Client: The target is a Fur family ferric uptake regulator from Chloroflexota.

Target sequence: MSSNLKQRLNRRGIRPTIQRIKVLEYLFHSQTHPTVDEIFTDLSQEIPTISKATIYNTLHRFIDAGIVRKIPSDTDAQHYEIVIKDHGHFKCLACGKIFDFAIDYDHLEVDGLEGFIIEKKDVCYSGICPGCQLNSLQN

Starting minibinder: QLRFPYNYKNYPFLEAIDLADGGFATAYELEEGRYAIIYLREDDLYKMYVNATKEEALRILRSLQ

Here is the predicted structure of the unmutated complex.
Amino acid sequence: MSSNLKQRLNRRGIRPTIQRIKVLEYLFHSQTHPTVDEIFTDLSQEIPTISKATIYNTLHRFIDAGIVRKIPSDTDAQHYEIVIKDHGHFKCLACGKIFDFAIDYDHLEVDGLEGFIIEKKDVCYSGICPGCQLNSLQN
Amino acid sequence: QLRFPYNYKNYPFLEAIDLADGGFATAYELEEGRYAIIYLREDDLYKMYVNATKEEALRILRSLQ
């Protein structure tokens, strides 16, 4: 695991410092879409000397290398994720949770983009998740 | 180092395997009967969701080798 993540950083021209590896491991194992504050709260338990500035700079180095992305969101805080091919996001407007789902971008039908060069495809839905639908019915 | 996932309040990972092309794959329990497999193949990460038993999810993980 660690050696594979170290190798991935090396392939992308990023020197694999201990702190950079730990941020990448955190993102890889996270099933949430953390903010800088959340990463800091959790990583500072293991690495007391880590700073929010280091985490922020690490995330942006990873974004420049294409291994991390900012999640499109209308919340006050920026959320991040490790880049995963062929997936989209669902945001629950009731609880604010962001769910991942698989999507086949090659089979999306799109009108109006004939002749365009498309470099990036993102699919986001908003609505009410099953958990919040159940809570709403119980109220 | 393996304590990292448990110490950060994330889902514990069940198993990780190496792949033939130098990639890797990791399985997570999201809840009973629902699993995620994240795998690195040809330098891209993919994620699949598996609605199954733990043993079936691990069998799918191991089949990626």

Consultant: All structures and outcomes here are computed predictions, untested by experiment.

Client: Is the binder edit I38E beneficial, detrimental or neutral?

Consultant: Detrimental, as predicted. Neither design has a reliable placement on the target, so contacts cannot explain why. The starting design remains our template, the best so far.

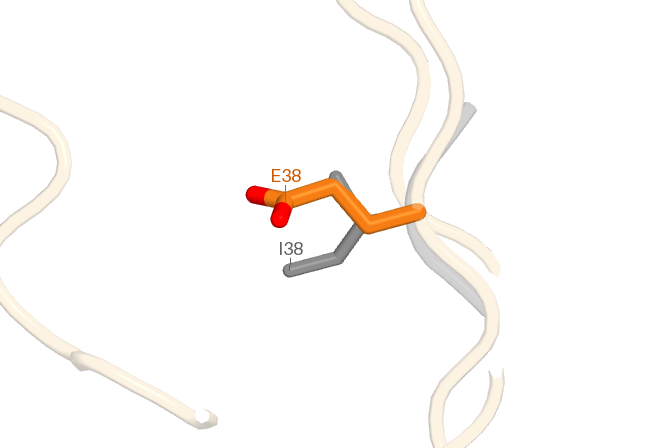
I38E, with the old binder overlaid on the new pose and no target residue near enough to draw (close-ups show old side chains gray, new ones orange and target residues blue). These views use one predicted model apiece and draw its polar contacts as dashes; the description keeps to bonds found in a majority of the models.

Client: Does the N10D variant bind more tightly than the template?

Consultant: No, predicted binding is essentially unchanged. This loop edit adds a negative charge, but the pose stays uncertain and the template stands.

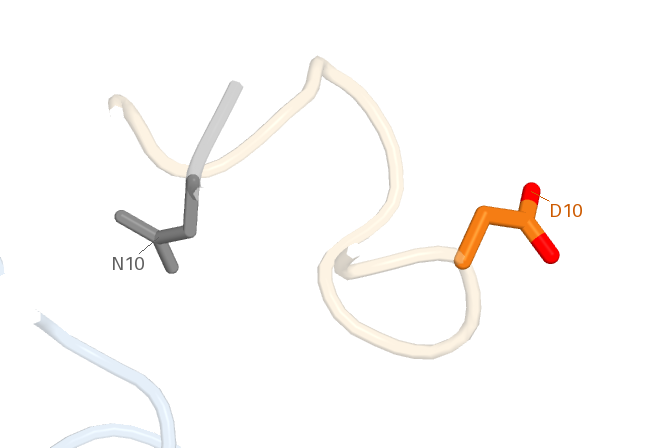
N10D, with the old binder overlaid on the new pose and no target residue within range.

Client: Does P5A/F24L/D44G/L45V weaken binding?

Consultant: Yes, it is predicted to. One edit lies in a loop and the others in strands, where glycine is often destabilizing. Without a trustworthy pose I cannot single out a cause. All are dropped.

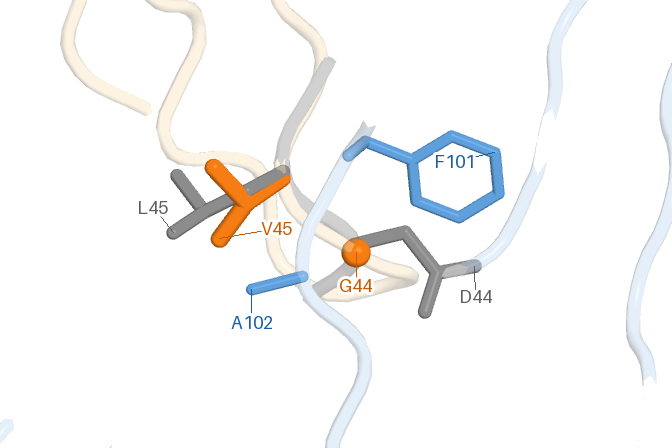
L45V and D44G near target Phe101 and Ala102, with the old binder overlaid on the new pose.

Client: Would the binder do better or worse after Y28W/I38R?

Consultant: Worse, the prediction suggests. Larger side chains on the second and third strands leave the placement unresolved, so the template stays.

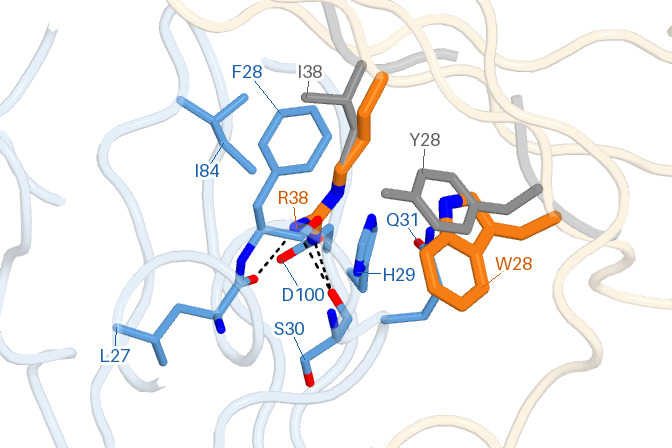
I38R and Y28W with target Leu27 through Gln31, Ile84 and Asp100.

Client: Is F24W/T26Y/Y28S an improvement?

Consultant: No, a predicted regression. It redistributes aromatic bulk along the second strand, but yields no dependable contacts to interpret. We discard it.

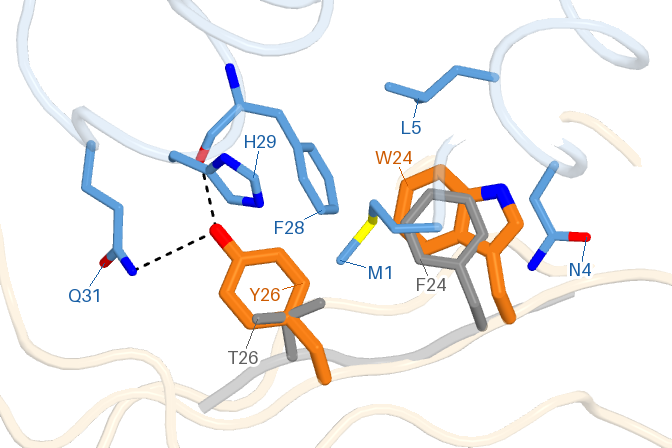
F24W and T26Y with target Met1, Asn4, Leu5, Phe28, His29 and Gln31.

Client: Imagine changing only Y28W. How would affinity compare?

Consultant: Predicted affinity is comparable, and the pose still unsettled. That hints that the earlier Y28W/I38R setback involved Arg38, alone or in combination. We keep the template.

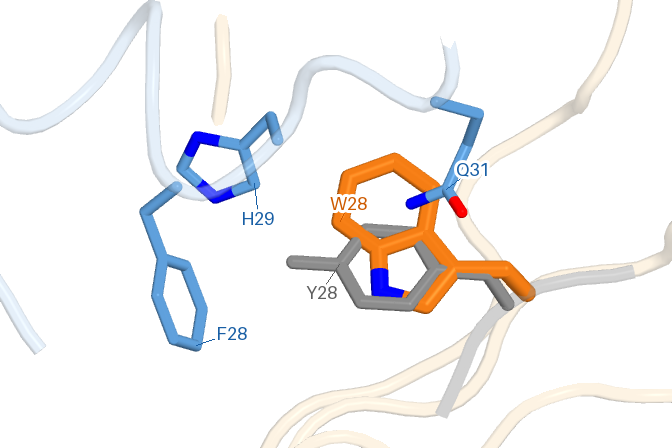
Y28W with target Phe28, His29 and Gln31.

Client: Which label fits Y8Q/T26L/I38R/L45V?

Consultant: Beneficial, by a large predicted margin, and this becomes the template. A well-defined pose appears around the target's helical Phe28, which binder Leu26, Arg38 and Val45 all lie against. Arg38 also hydrogen-bonds to the target backbone at Phe28 and Ser30, plausibly capping the helix end. Val45, on the fourth strand, touches target Ile82 and forms a backbone-to-backbone hydrogen bond with Lys85. The binder's Gln8 has no persistent contact.

Burying an aromatic ring beside anchoring hydrogen bonds makes chemical sense, but no edit earns the credit alone. I38R and L45V both appeared in unfavorable combinations earlier.

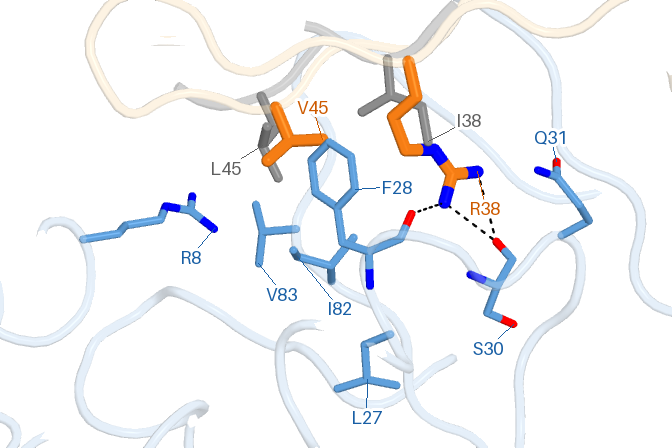
L45V and I38R with target Arg8, Leu27, Phe28, Ser30, Gln31, Ile82 and Val83.

Client: On this template, does Y28W give tighter binding?

Consultant: No, predicted binding is weaker. Binder Tyr28 rests against target His29 and hydrogen-bonds to it. Tryptophan keeps the packing and reaches Gln31, but loses that bond.

The pose also shifts. Binder Tyr11 meets target Gln31, and Phe24 and Leu26 meet Met1, while binder Phe4 leaves Leu5 and Phe28, and Asn7 loses its hydrogen bond to Glu25. The exchange appears unfavorable here, so Tyr28 stays.

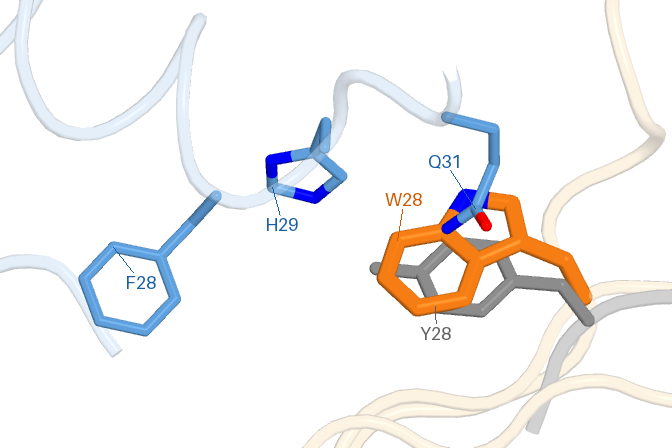
Y28W beside target Phe28, His29 and Gln31.

Client: Does K47E weaken binding?

Consultant: Yes, according to the prediction. Binder Lys47, on the fourth strand, lies against target Ile84 and forms a salt bridge with Asp100. Glutamate keeps only the Ile84 contact, and probably repels Asp100. The binder moves too, gaining contacts at target Gln31 and Met1 while its Phe4 loses Leu5, Glu25 and Phe28. The edit is dropped.

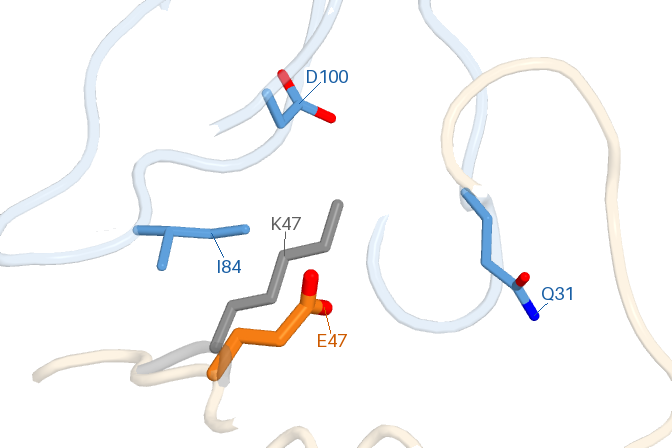
K47E with target Gln31, Ile84 and Asp100.

Client: Better or worse after R3N/L26T/Y46A?

Consultant: Much worse in the prediction, with no reliable pose left. Binder Arg3 has no stable contact to lose, but Leu26 covers target Phe28 and Tyr46 lies along Lys85. Shrinking both plausibly removes needed packing, though their shares are unknown. The template stands.

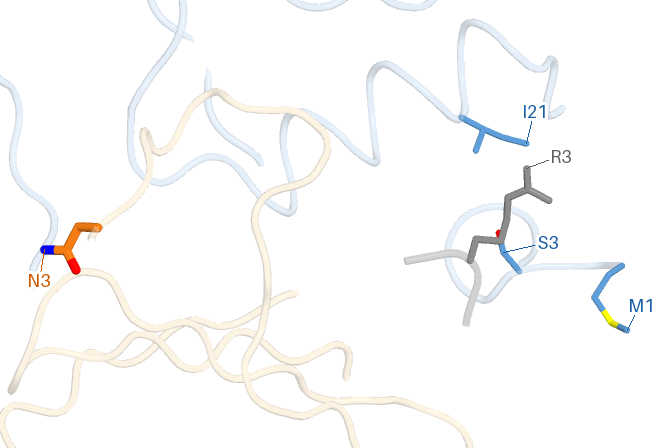
R3N near target Met1, Ser3 and Ile21, with the variant overlaid on the earlier pose.

Client: Does P12E/Y28W/K47Q improve binding?

Consultant: Yes, a predicted improvement, and we carry it forward. Binder Trp28 lies against target His29 and Gln31, this time hydrogen-bonding to the His29 backbone. Gln47 keeps the Ile84 contact and trades the Asp100 salt bridge for a hydrogen bond to Gln31. Position 12, on the first strand, has no lasting contact before or after.

The pose shifts much as with Y28W alone, so the added hydrogen bonds may make the difference, though no edit is isolated. Evidently the salt bridge is dispensable here, and neutral glutamine avoids glutamate's likely repulsion.

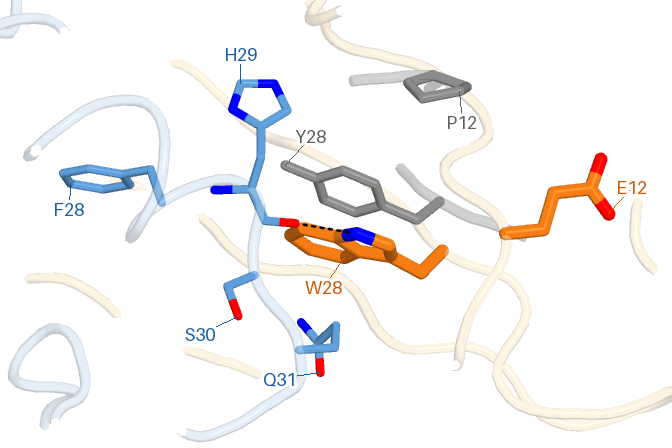
Y28W and P12E with target Phe28, His29, Ser30 and Gln31.

Client: Suppose the only difference from the template is F4M/Y49I. How would affinity compare?

Consultant: Lower predicted affinity. Binder Phe4 has no consistent contact in this template, and methionine merely grazes target His29. Binder Tyr49 covers target Phe101 and Ala102, which isoleucine fails to hold, and Leu26 loses target Met1. The missing ring at 49 is the likelier cause. Neither edit is kept.

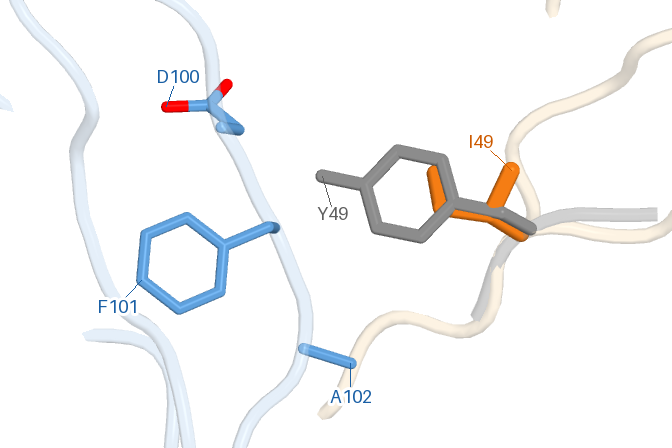
Y49I with target Asp100, Phe101 and Ala102.

Client: Is V45L/Q47F beneficial, detrimental or neutral?

Consultant: Strongly detrimental in the prediction, and the pose becomes unreliable. Binder Val45 fits against target Phe28 and Ile84 while its backbone pairs with Lys85, and Gln47 bonds to Gln31. Leucine may crowd that fit, and phenylalanine's ring cannot replace the hydrogen bond. Either could be responsible, and both are dropped.

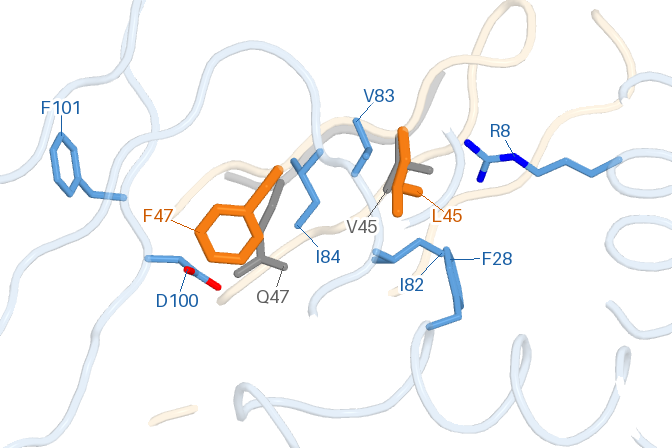
V45L and Q47F with target Arg8, Phe28, Ile82, Val83, Ile84, Asp100 and Phe101.

Client: Does the D44I variant bind more tightly?

Consultant: Yes, it is predicted to, and it becomes the template. Binder Asp44 touches target Lys85 and forms a salt bridge with it, whereas isoleucine keeps only the packing. An exposed salt bridge can be worth little. I infer that isoleucine suits lysine's hydrocarbon stem and, being beta-branched, steadies the fourth strand.

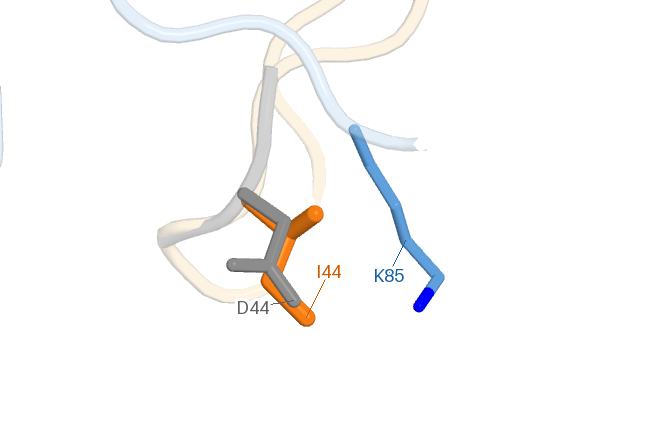
D44I with target Lys85.

Client: Does F4N/F24L weaken binding?

Consultant: No, predicted binding looks unaffected. Binder Phe4 now touches target His29, while asparagine instead meets and hydrogen-bonds to His79. Binder Phe24 covers target Met1, Asn4, Leu5 and Phe28, and leucine retains all but Leu5.

As the pose shifts, binder Asp21 and Gly23 gain backbone hydrogen bonds to target Arg11 and Asn4, and Arg38 settles against Phe28, but binder Asp43 loses its Arg11 salt bridge. These changes seem to cancel, so the template stays.

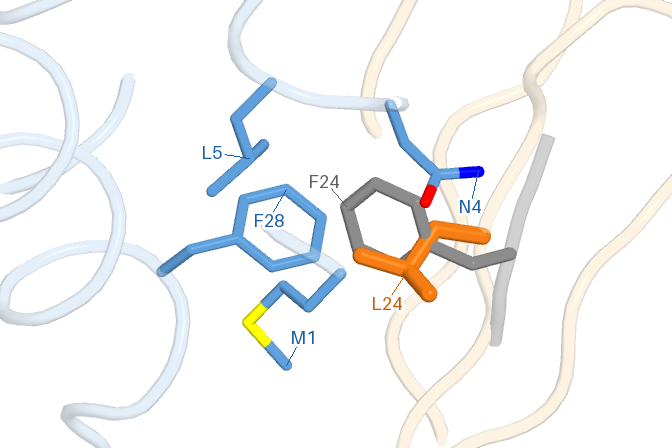
F24L with target Met1, Asn4, Leu5 and Phe28.

Client: Would binding be better or worse after F4Y/Y46R?

Consultant: Better, as modelled, and both edits are carried forward. Binder Tyr4 keeps the loop's contact with target His29 and extends it to Glu25, a polar patch that may suit tyrosine. Binder Arg46 lies along target Lys85 as tyrosine did, despite the like charge. The added contact points toward Tyr4, but neither edit is tested alone.

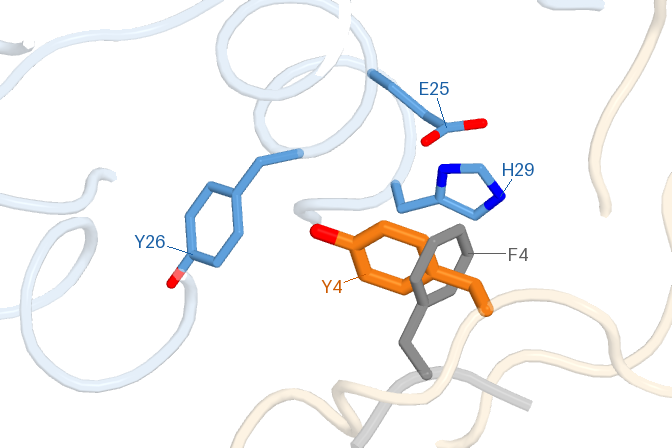
F4Y with target Glu25, Tyr26 and His29.

Client: Is Y6F/F24Y/D43Q/Y49H an improvement?

Consultant: No, a large predicted regression. Binder Tyr6 lies against target Tyr26, Asp42 and Leu43 and hydrogen-bonds to Glu46. Phenylalanine, lacking the hydroxyl, holds none of these. Binder Asp43 forms salt bridges with target Arg8, Arg11 and Arg12, while glutamine offers only packing and hydrogen bonds there.

Binder Tyr24 gains a bond to target His29 but loses Leu5, and His49 touches Asp100 instead of Phe101 and Ala102. The pose also shifts, with minor gains and losses. Several changes could contribute, and none is kept.

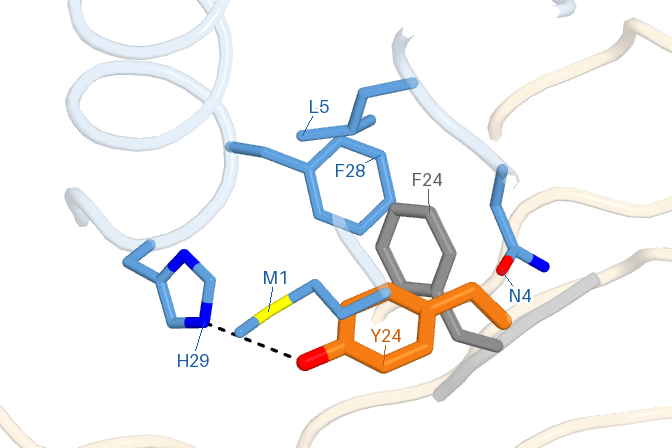
F24Y with target Met1, Asn4, Leu5, Phe28 and His29.

Client: Picture the template with only F24L/L26Y/L40F changed. How would affinity compare?

Consultant: Much lower predicted affinity. Binder Leu24 retains only target Asn4, losing Met1, Leu5 and Phe28. Tyr26 keeps target Phe28 and His29 and adds a hydrogen bond to His29, but loses Met1. Phe40, on the third strand, extends leucine's contact with target Arg8 to Asn4 and Phe28, while binder Asp43 loses its backbone bond to Arg8.

Since F24L was tolerated alongside F4N, the larger neighboring rings may be disrupting the fit around target Phe28. We keep the template.

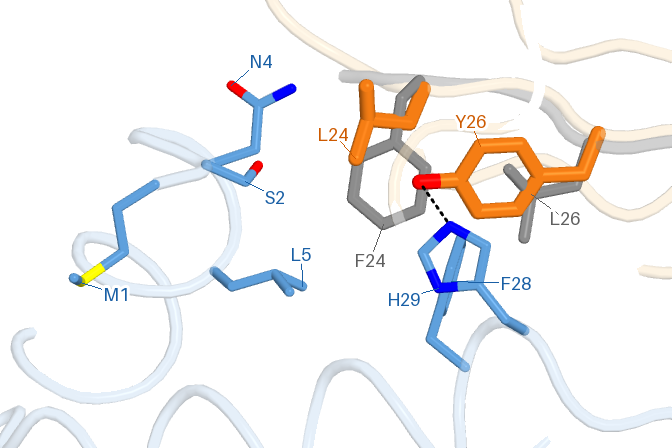
F24L and L26Y with target Met1, Ser2, Asn4, Leu5, Phe28 and His29.

Client: Which design is best overall?

Consultant: The current template, carrying F4Y/Y8Q/P12E/T26L/Y28W/I38R/D44I/L45V/Y46R/K47Q. It has a confidently modelled interface and is predicted to bind far better than the start.

Final sequence: QLRYPYNQKNYEFLEAIDLADGGFALAWELEEGRYAIRYLREDIVRQMYVNATKEEALRILRSLQ

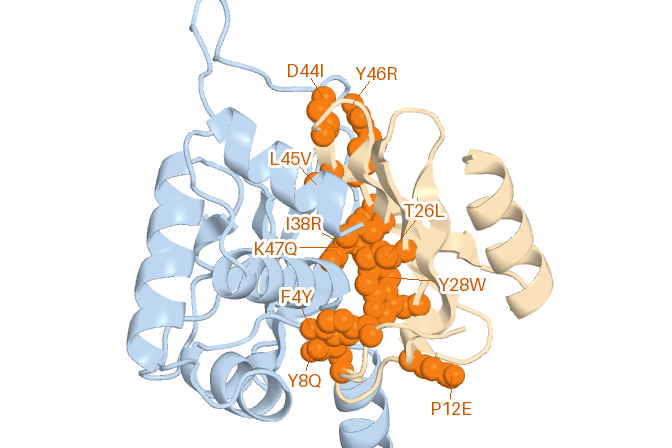
The final complex, with the target pale blue, the binder pale orange and side chains that differ from the start as orange spheres.

Client: What does this target want from a binder?

Consultant: The predictions favor hydrophobic cover for target Phe28 from binder Phe24, Leu26 and a compact Val45, with Arg38 bonding to the backbone at the helix end. On the binder's fourth strand, they favor backbone pairing with target Lys85, isoleucine at 44, neutral polar glutamine at 47 and tyrosine at 49 against target Phe101 and Ala102.

Around that core, binder Tyr4 and Trp28 flank target His29, though tryptophan is favored only with its accompanying edits. Binder Tyr6 offers a hydroxyl to target Glu46, and Asp43 supplies negative charge to the arginine cluster.

The predictions disfavor glutamate at binder position 47, near target Asp100. From combined edits, and so less certainly, they also disfavor added bulk at 26, 40, 45 and 47, small side chains at 26 and 46, and losing Tyr6, Asp43 or Tyr49.